Side-chain swaps in a nanobody against ribosomal protein bS18

The target is small ribosomal subunit protein bS18 from the Microgenomates group.

Target sequence: MEEVKTRSKKFCHFCKTRTEPRYFDMQSLRRHLSDRGRIVPKMRTGTCAKHQRIVGREIKRARHLAILPFTIRI

Starting nanobody, numbered sequentially along the chain: QVKLQESGGGLVQPGGSLRLSCASSVPISSFNIMGWYRQAPGKQRELVAGITRGGNTKYADSVKGRFTISRDDAKNTVFLQMNSLTTEDTAVYYCNAFRLLSGRLEFYWGQGTQVTVSS

In silico complex, binder last:
Amino acid sequence: MEEVKTRSKKFCHFCKTRTEPRYFDMQSLRRHLSDRGRIVPKMRTGTCAKHQRIVGREIKRARHLAILPFTIRI
Amino acid sequence: QVKLQESGGGLVQPGGSLRLSCASSVPISSFNIMGWYRQAPGKQRELVAGITRGGNTKYADSVKGRFTISRDDAKNTVFLQMNSLTTEDTAVYYCNAFRLLSGRLEFYWGQGTQVTVSS
Repeated sequence: MEEVKTRSKKFCHFCKTRTEPRYFDMQSLRRHLSDRGRIVPKMRTGTCAKHQRIVGREIKRARHLAILPFTIRI
Repeated sequence: QVKLQESGGGLVQPGGSLRLSCASSVPISSFNIMGWYRQAPGKQRELVAGITRGGNTKYADSVKGRFTISRDDAKNTVFLQMNSLTTEDTAVYYCNAFRLLSGRLEFYWGQGTQVTVSS
């Protein structure tokens, strides 16, 4: 683990690990969802623009399969 | 509290079969999706198979046609049938469950069960 506690660097996890977010892999989406199921902005996760678009697509798919709710109103 | 307990791991020869079970302390119908992950030494944990509450399934490419995930809601158990095993399937297998409950994302992991495929 190259991470040192100070000045946490935001790296695109998917680029680093050569993986992609997938809706059947909710663990891969965990950090990209708020506690209320909203998409977390890429600035907070360090996700690159390409993978952020994929995250959005996979969350939509999760909603269509009722893994996540369609409407998120708190 | 929610607990997931895996069983069915062990040592098997290449070409053999094993069936993993994941028993839940709560109804599995309370989870939106459950699945099996595995982690081989020196590798990242990867999804093997997933199953939604409605019975929709998805598999990693490396296990398609050999592994089958299933669920038995009456027994609160999810299964992974593993056929035609190879040494590349050697890993610790973890049960995982996800639900959105009262506005919170809840993820649960079992302790893992070892599967070793050795000639």

All structures and outcomes here come from comparing computed models, and none is measured.

Q: What is the expected effect of N32K+L105F on the starting nanobody's binding?

A: It is expected to enhance binding, and this design becomes the running best. In CDR3, L105 lies against target L33 and D35, whereas F105 reaches R30, L33, L68 and I72. In CDR1, K32 still touches target I67 and keeps the hydrogen bond to the backbone of A66, but loses the one to I67. The larger ring plausibly covers a mostly hydrophobic patch better, though the swaps arrive together and neither can take sole credit.

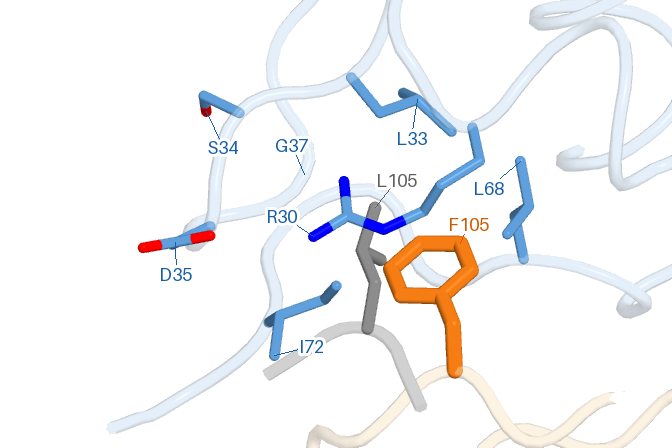
L105F beside target R30, L33, L68 and I72, with the old side chain gray, the new one orange and target residues blue. Only one of the repeated predictions is pictured each time, with dashes for its possible hydrogen bonds; the discussion ignores those that don't recur across predictions.

Q: How would you describe the impact of F105D on binding?

A: Strongly negative, the prediction says. The model finds no reliable placement for this binder, so there are no new contacts to read. A short, charged aspartate is presumably a poor substitute for a ring lying against target L33, L68 and I72, even with R30 nearby.

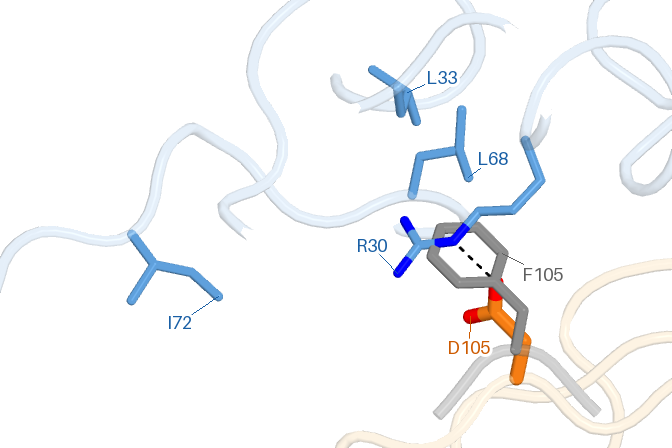
F105D with target R30, L33, L68 and I72.

Q: Is F105Y+F107Y enhancing, neutral or detrimental for affinity?

A: Predicted to be highly detrimental. In the running best, F105 covers its hydrophobic patch while its CDR3 neighbour F107 meets target M26, Q27 and R30. With tyrosines, the complex cannot be modelled confidently. Burying hydroxyls without partners may be costly, but either position could be responsible.

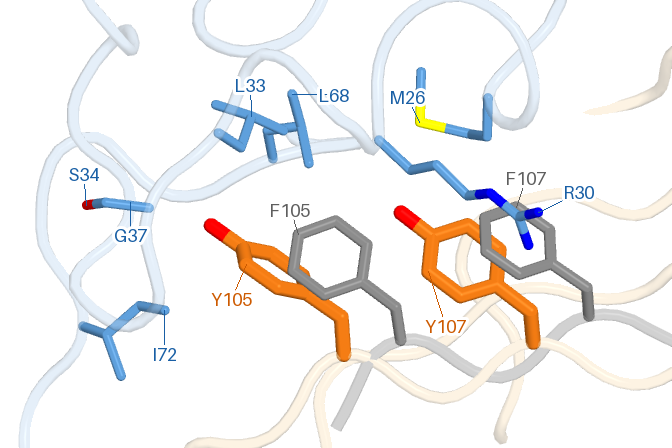
F105Y+F107Y with target M26, R30, L33, L68 and I72.

Q: Would L100D bind any differently from the running best?

A: Yes, far more weakly in the prediction. L100 in CDR3 rests on target P69 and I72, and the aspartate design has no dependable docking position. Those nonpolar side chains probably offer nothing to repay the cost of stripping water from a carboxylate.

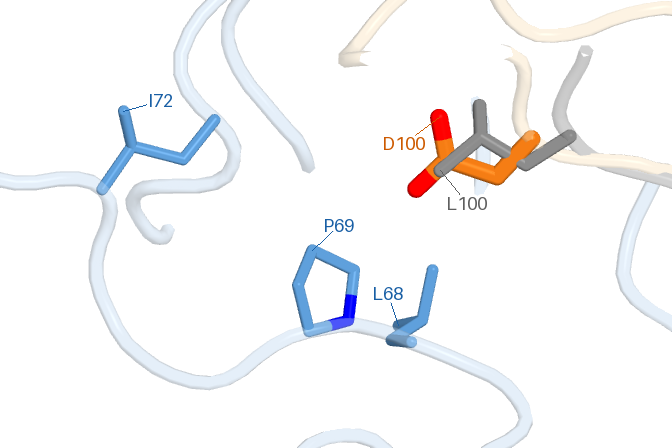
L100D with target L68, P69 and I72.

Q: Would K32L tighten or loosen the grip on the target?

A: Loosen it greatly, as computed. K32 touches target I67 and hydrogen-bonds to the backbone of A66, while the leucine design yields no trustworthy arrangement. Both asparagine and lysine can donate a hydrogen bond to a backbone carbonyl. A leucine side chain cannot, which may explain the loss.

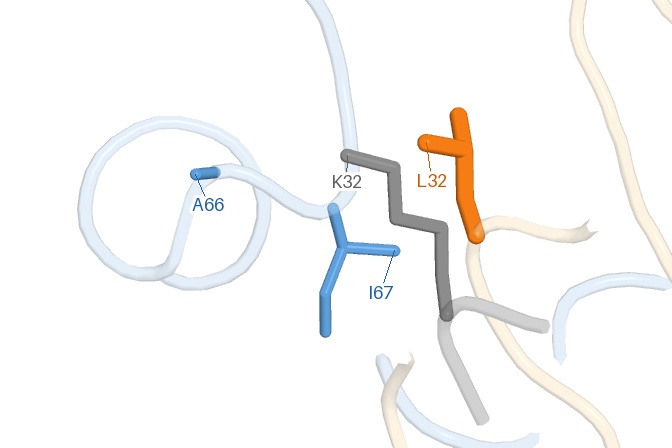
K32L with target A66 and I67.

Q: In short, what should T52F+K58N do to binding?

A: It is expected to have essentially no effect, so neither swap is kept. Both CDR2 positions touch target F24 before and after, and F52 adds Y23 and I67. Meanwhile, framework W109 loses its hydrogen bond to target Q27. Gains and losses may cancel, or one swap may mask the other.

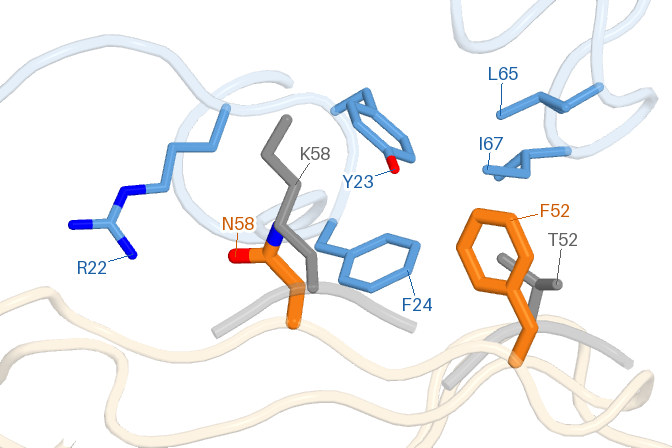
T52F+K58N with target R22, Y23, F24 and I67.

Q: What impact would you expect from F107L?

A: A large negative one on predicted binding. F107 spans target M26, Q27 and R30, but leucine retains only Q27. Binder L100 also loses target I72, and the bond from W109 to target Q27 goes. New contacts from binder I33 and F98 do not compensate. Being hydrophobic seems insufficient here without the reach of a broad, flat ring.

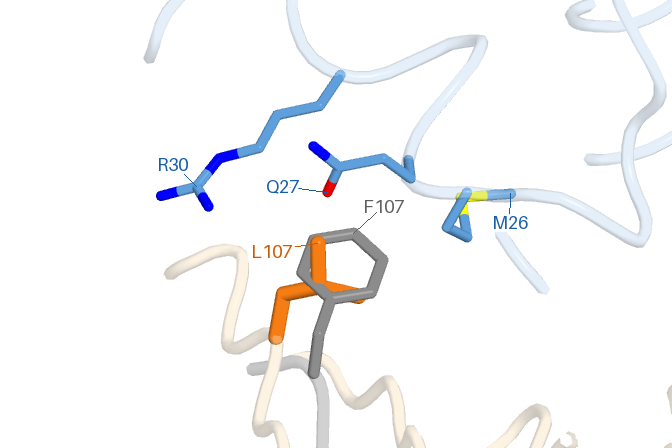
F107L with target M26, Q27 and R30.

Q: How would you classify I33F+T57S: enhancing, neutral or detrimental?

A: Severely detrimental to modelled affinity. I33 in CDR1 sits against target F24 and I67, while T57 in CDR2 only grazes F24. After the swaps, the binder's position is too uncertain to interpret. Crowding by the larger ring at 33 is a reasonable guess, but the serine's contribution cannot be separated out.

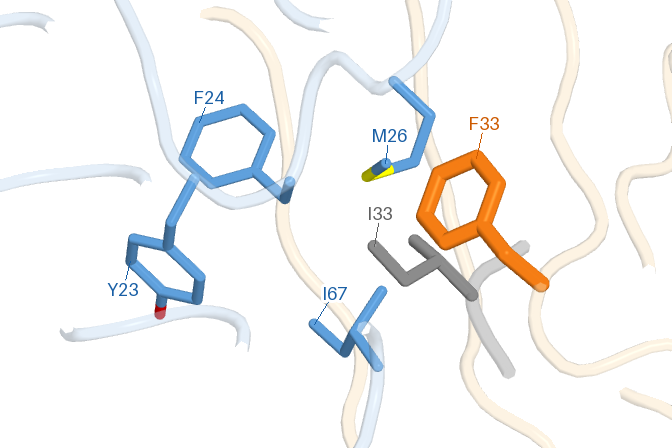
I33F with target Y23, F24, M26 and I67.

Q: Would K32N+F105A change how the nanobody binds?

A: Yes, it is predicted to bind much more weakly. The restored N32 hydrogen-bonds to the backbone of target I67 instead of A66. A105 gives up target R30, L33, L68 and I72 and merely brushes S34 and D35. Losing the ring looks the likelier cause, although this pair does not isolate it.

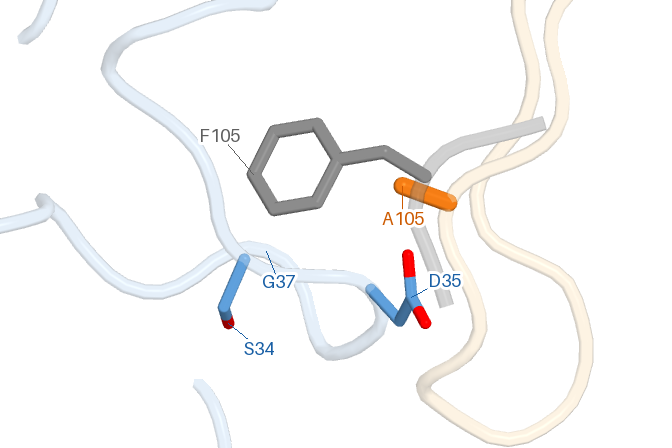
F105A with target S34, D35 and G37, the old binder superimposed on the new pose.

Q: Does F98L make the hold tighter or looser?

A: Much looser, by prediction. F98 in CDR3 contacts target M26 and I67, and with leucine no convincing complex emerges. The smaller side chain may be unable to bridge those hydrophobic residues.

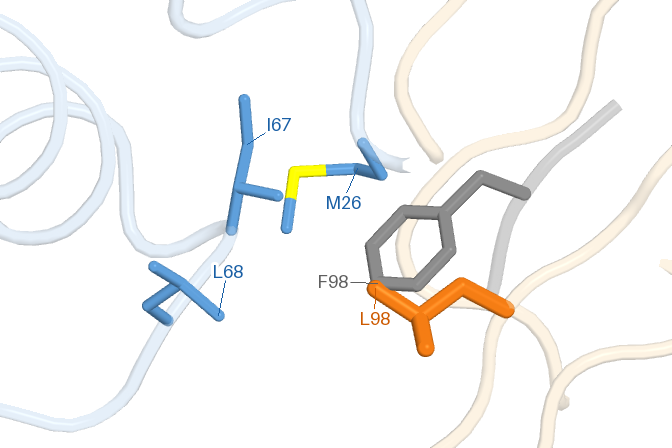
F98L with target M26, I67 and L68.

Q: What is the expected effect of T52Y?

A: It is expected to diminish binding sharply. T52 touches target F24, whereas Y52 touches I67 instead. Across the interface, binder F105 loses target R30 and I72, and W109 loses its bond to target Q27, although binder K58 gains one to target Y23. The tyrosine may shift the whole nanobody. Since phenylalanine is tolerated here alongside K58N, bulk alone is an incomplete explanation, and the hydroxyl or the neighbour at 58 may matter.

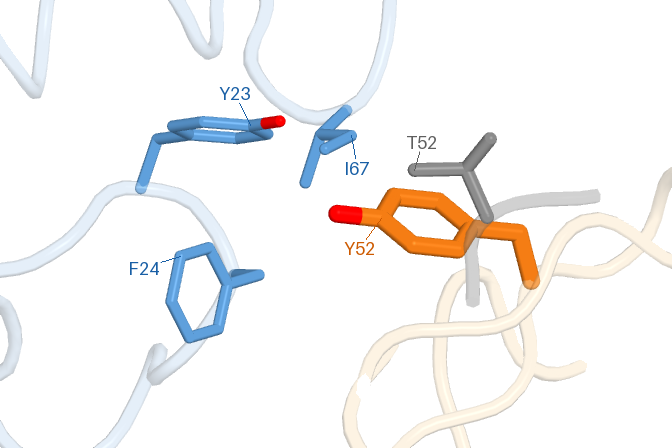
T52Y with target Y23, F24 and I67.

Q: Would you call K58Y enhancing, neutral or detrimental?

A: Enhancing, in the prediction, and it joins N32K+L105F in the running best. K58 contacts only target F24. Y58 keeps that contact, lies against R22 and hydrogen-bonds to it, while framework L47 regains target D25. Tyrosine seems to suit this spot by offering a ring to the phenylalanine and a hydrogen-bond acceptor to the arginine.

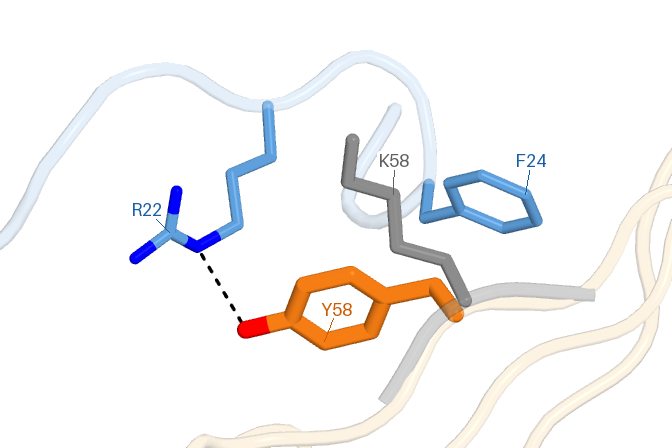
K58Y with target R22 and F24.

Q: How would you describe the impact of G103H?

A: Negative for computed binding. G103 in CDR3 scarcely reaches target I72, and histidine makes fuller contact with it, so the contacts do not explain the result. One possibility is that the loop needs a backbone shape that glycine adopts more easily.

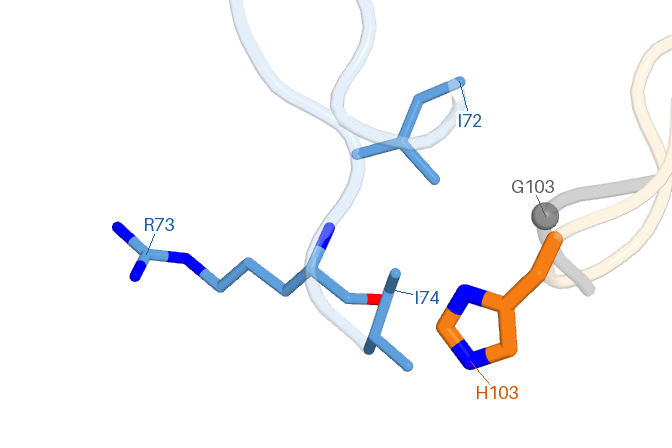
G103H with target I72, R73 and I74.

Q: Would N56M+Y58V bind differently from the running best?

A: Yes, far more weakly, as modelled. In CDR2, M56 settles against target Y23 and L65, which N56 only skims. V58 touches target Y23 and F24 but loses R22 and its hydrogen bond. Elsewhere, binder K32 loses its bond to target A66, and T52 moves from target F24 to I67. Removing the tyrosine may well hurt, but the methionine could contribute too.

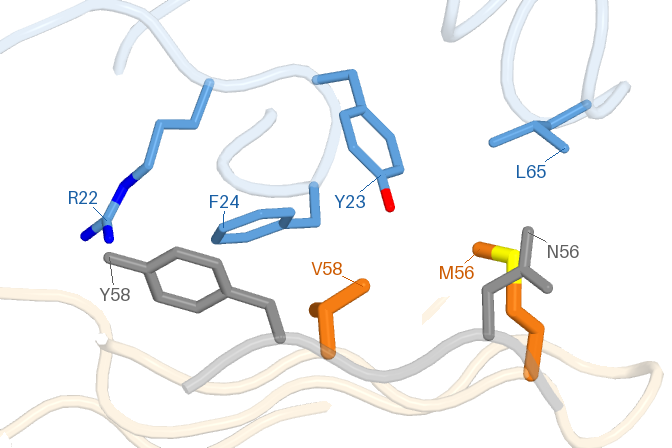
N56M+Y58V with target R22, Y23, F24 and L65.

Q: Would Y58R tighten or loosen the grip?

A: Loosen it, the model suggests. R58 still touches target F24, but the hydrogen bond to target R22 gives way to a close approach between positive charges. Repulsion is a likely reason, and it would also fit tyrosine's advantage over the original lysine.

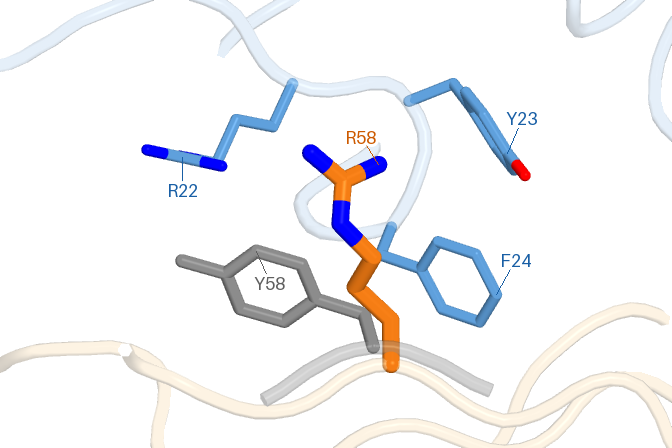
Y58R with target R22, Y23 and F24.

Q: Briefly, what should N56R do to binding?

A: It is expected to enhance binding, and the swap is kept. N56 is only loosely in touch with target Y23, F24 and L65, whereas R56 lies against F24 and L65. No salt bridge appears, so the benefit probably comes from arginine's length and the surface it offers for packing.

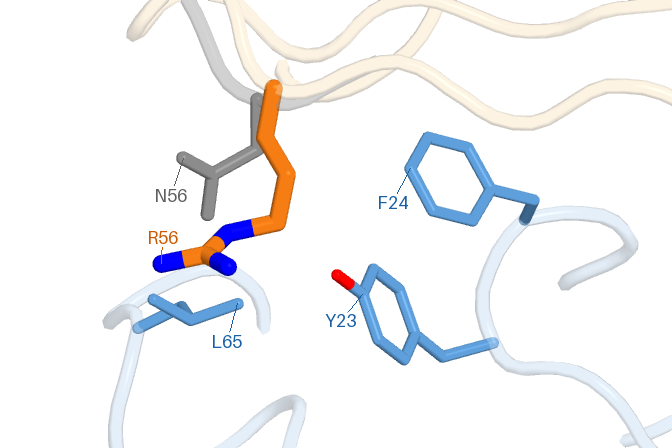
N56R with target Y23, F24 and L65.

The best design overall carries N32K+N56R+K58Y+L105F. It is predicted to bind far better than the starting nanobody, and its interface is modelled with confidence.

Final sequence: QVKLQESGGGLVQPGGSLRLSCASSVPISSFKIMGWYRQAPGKQRELVAGITRGGRTYYADSVKGRFTISRDDAKNTVFLQMNSLTTEDTAVYYCNAFRLLSGRFEFYWGQGTQVTVSS

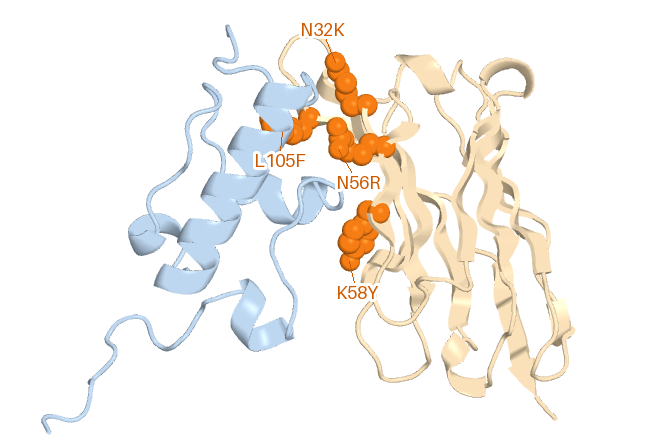
The final complex, with the target pale blue, the binder pale orange and the side chains that differ from the start as orange spheres.

What, then, does this target want from a binder? The predictions favor a hydrophobic CDR3, with F98 on target M26, L100 on target P69 and I72, F105 among target M26, R30, L33, L68 and I72, and F107 across target M26, Q27 and R30. Around target F24, they favor the binder's modestly sized I33, L47 and T52, together with a long R56 that also reaches target L65 and an aromatic Y58 that hydrogen-bonds to target R22. Further hydrogen bonds run from binder K32 to the backbone of target A66, and from framework Y37 and W109, neither of them varied here, to target D25 and Q27 respectively.

On the binder, the predictions argue against aspartate at 100 or 105, leucine in place of the rings at 98 and 107 or the donor at 32, tyrosine at 52, histidine at 103 and positive charge at 58. Tyrosines at 105 and 107, alanine at 105, phenylalanine at 33 and valine at 58 are also suspect, though each appears only in a paired swap.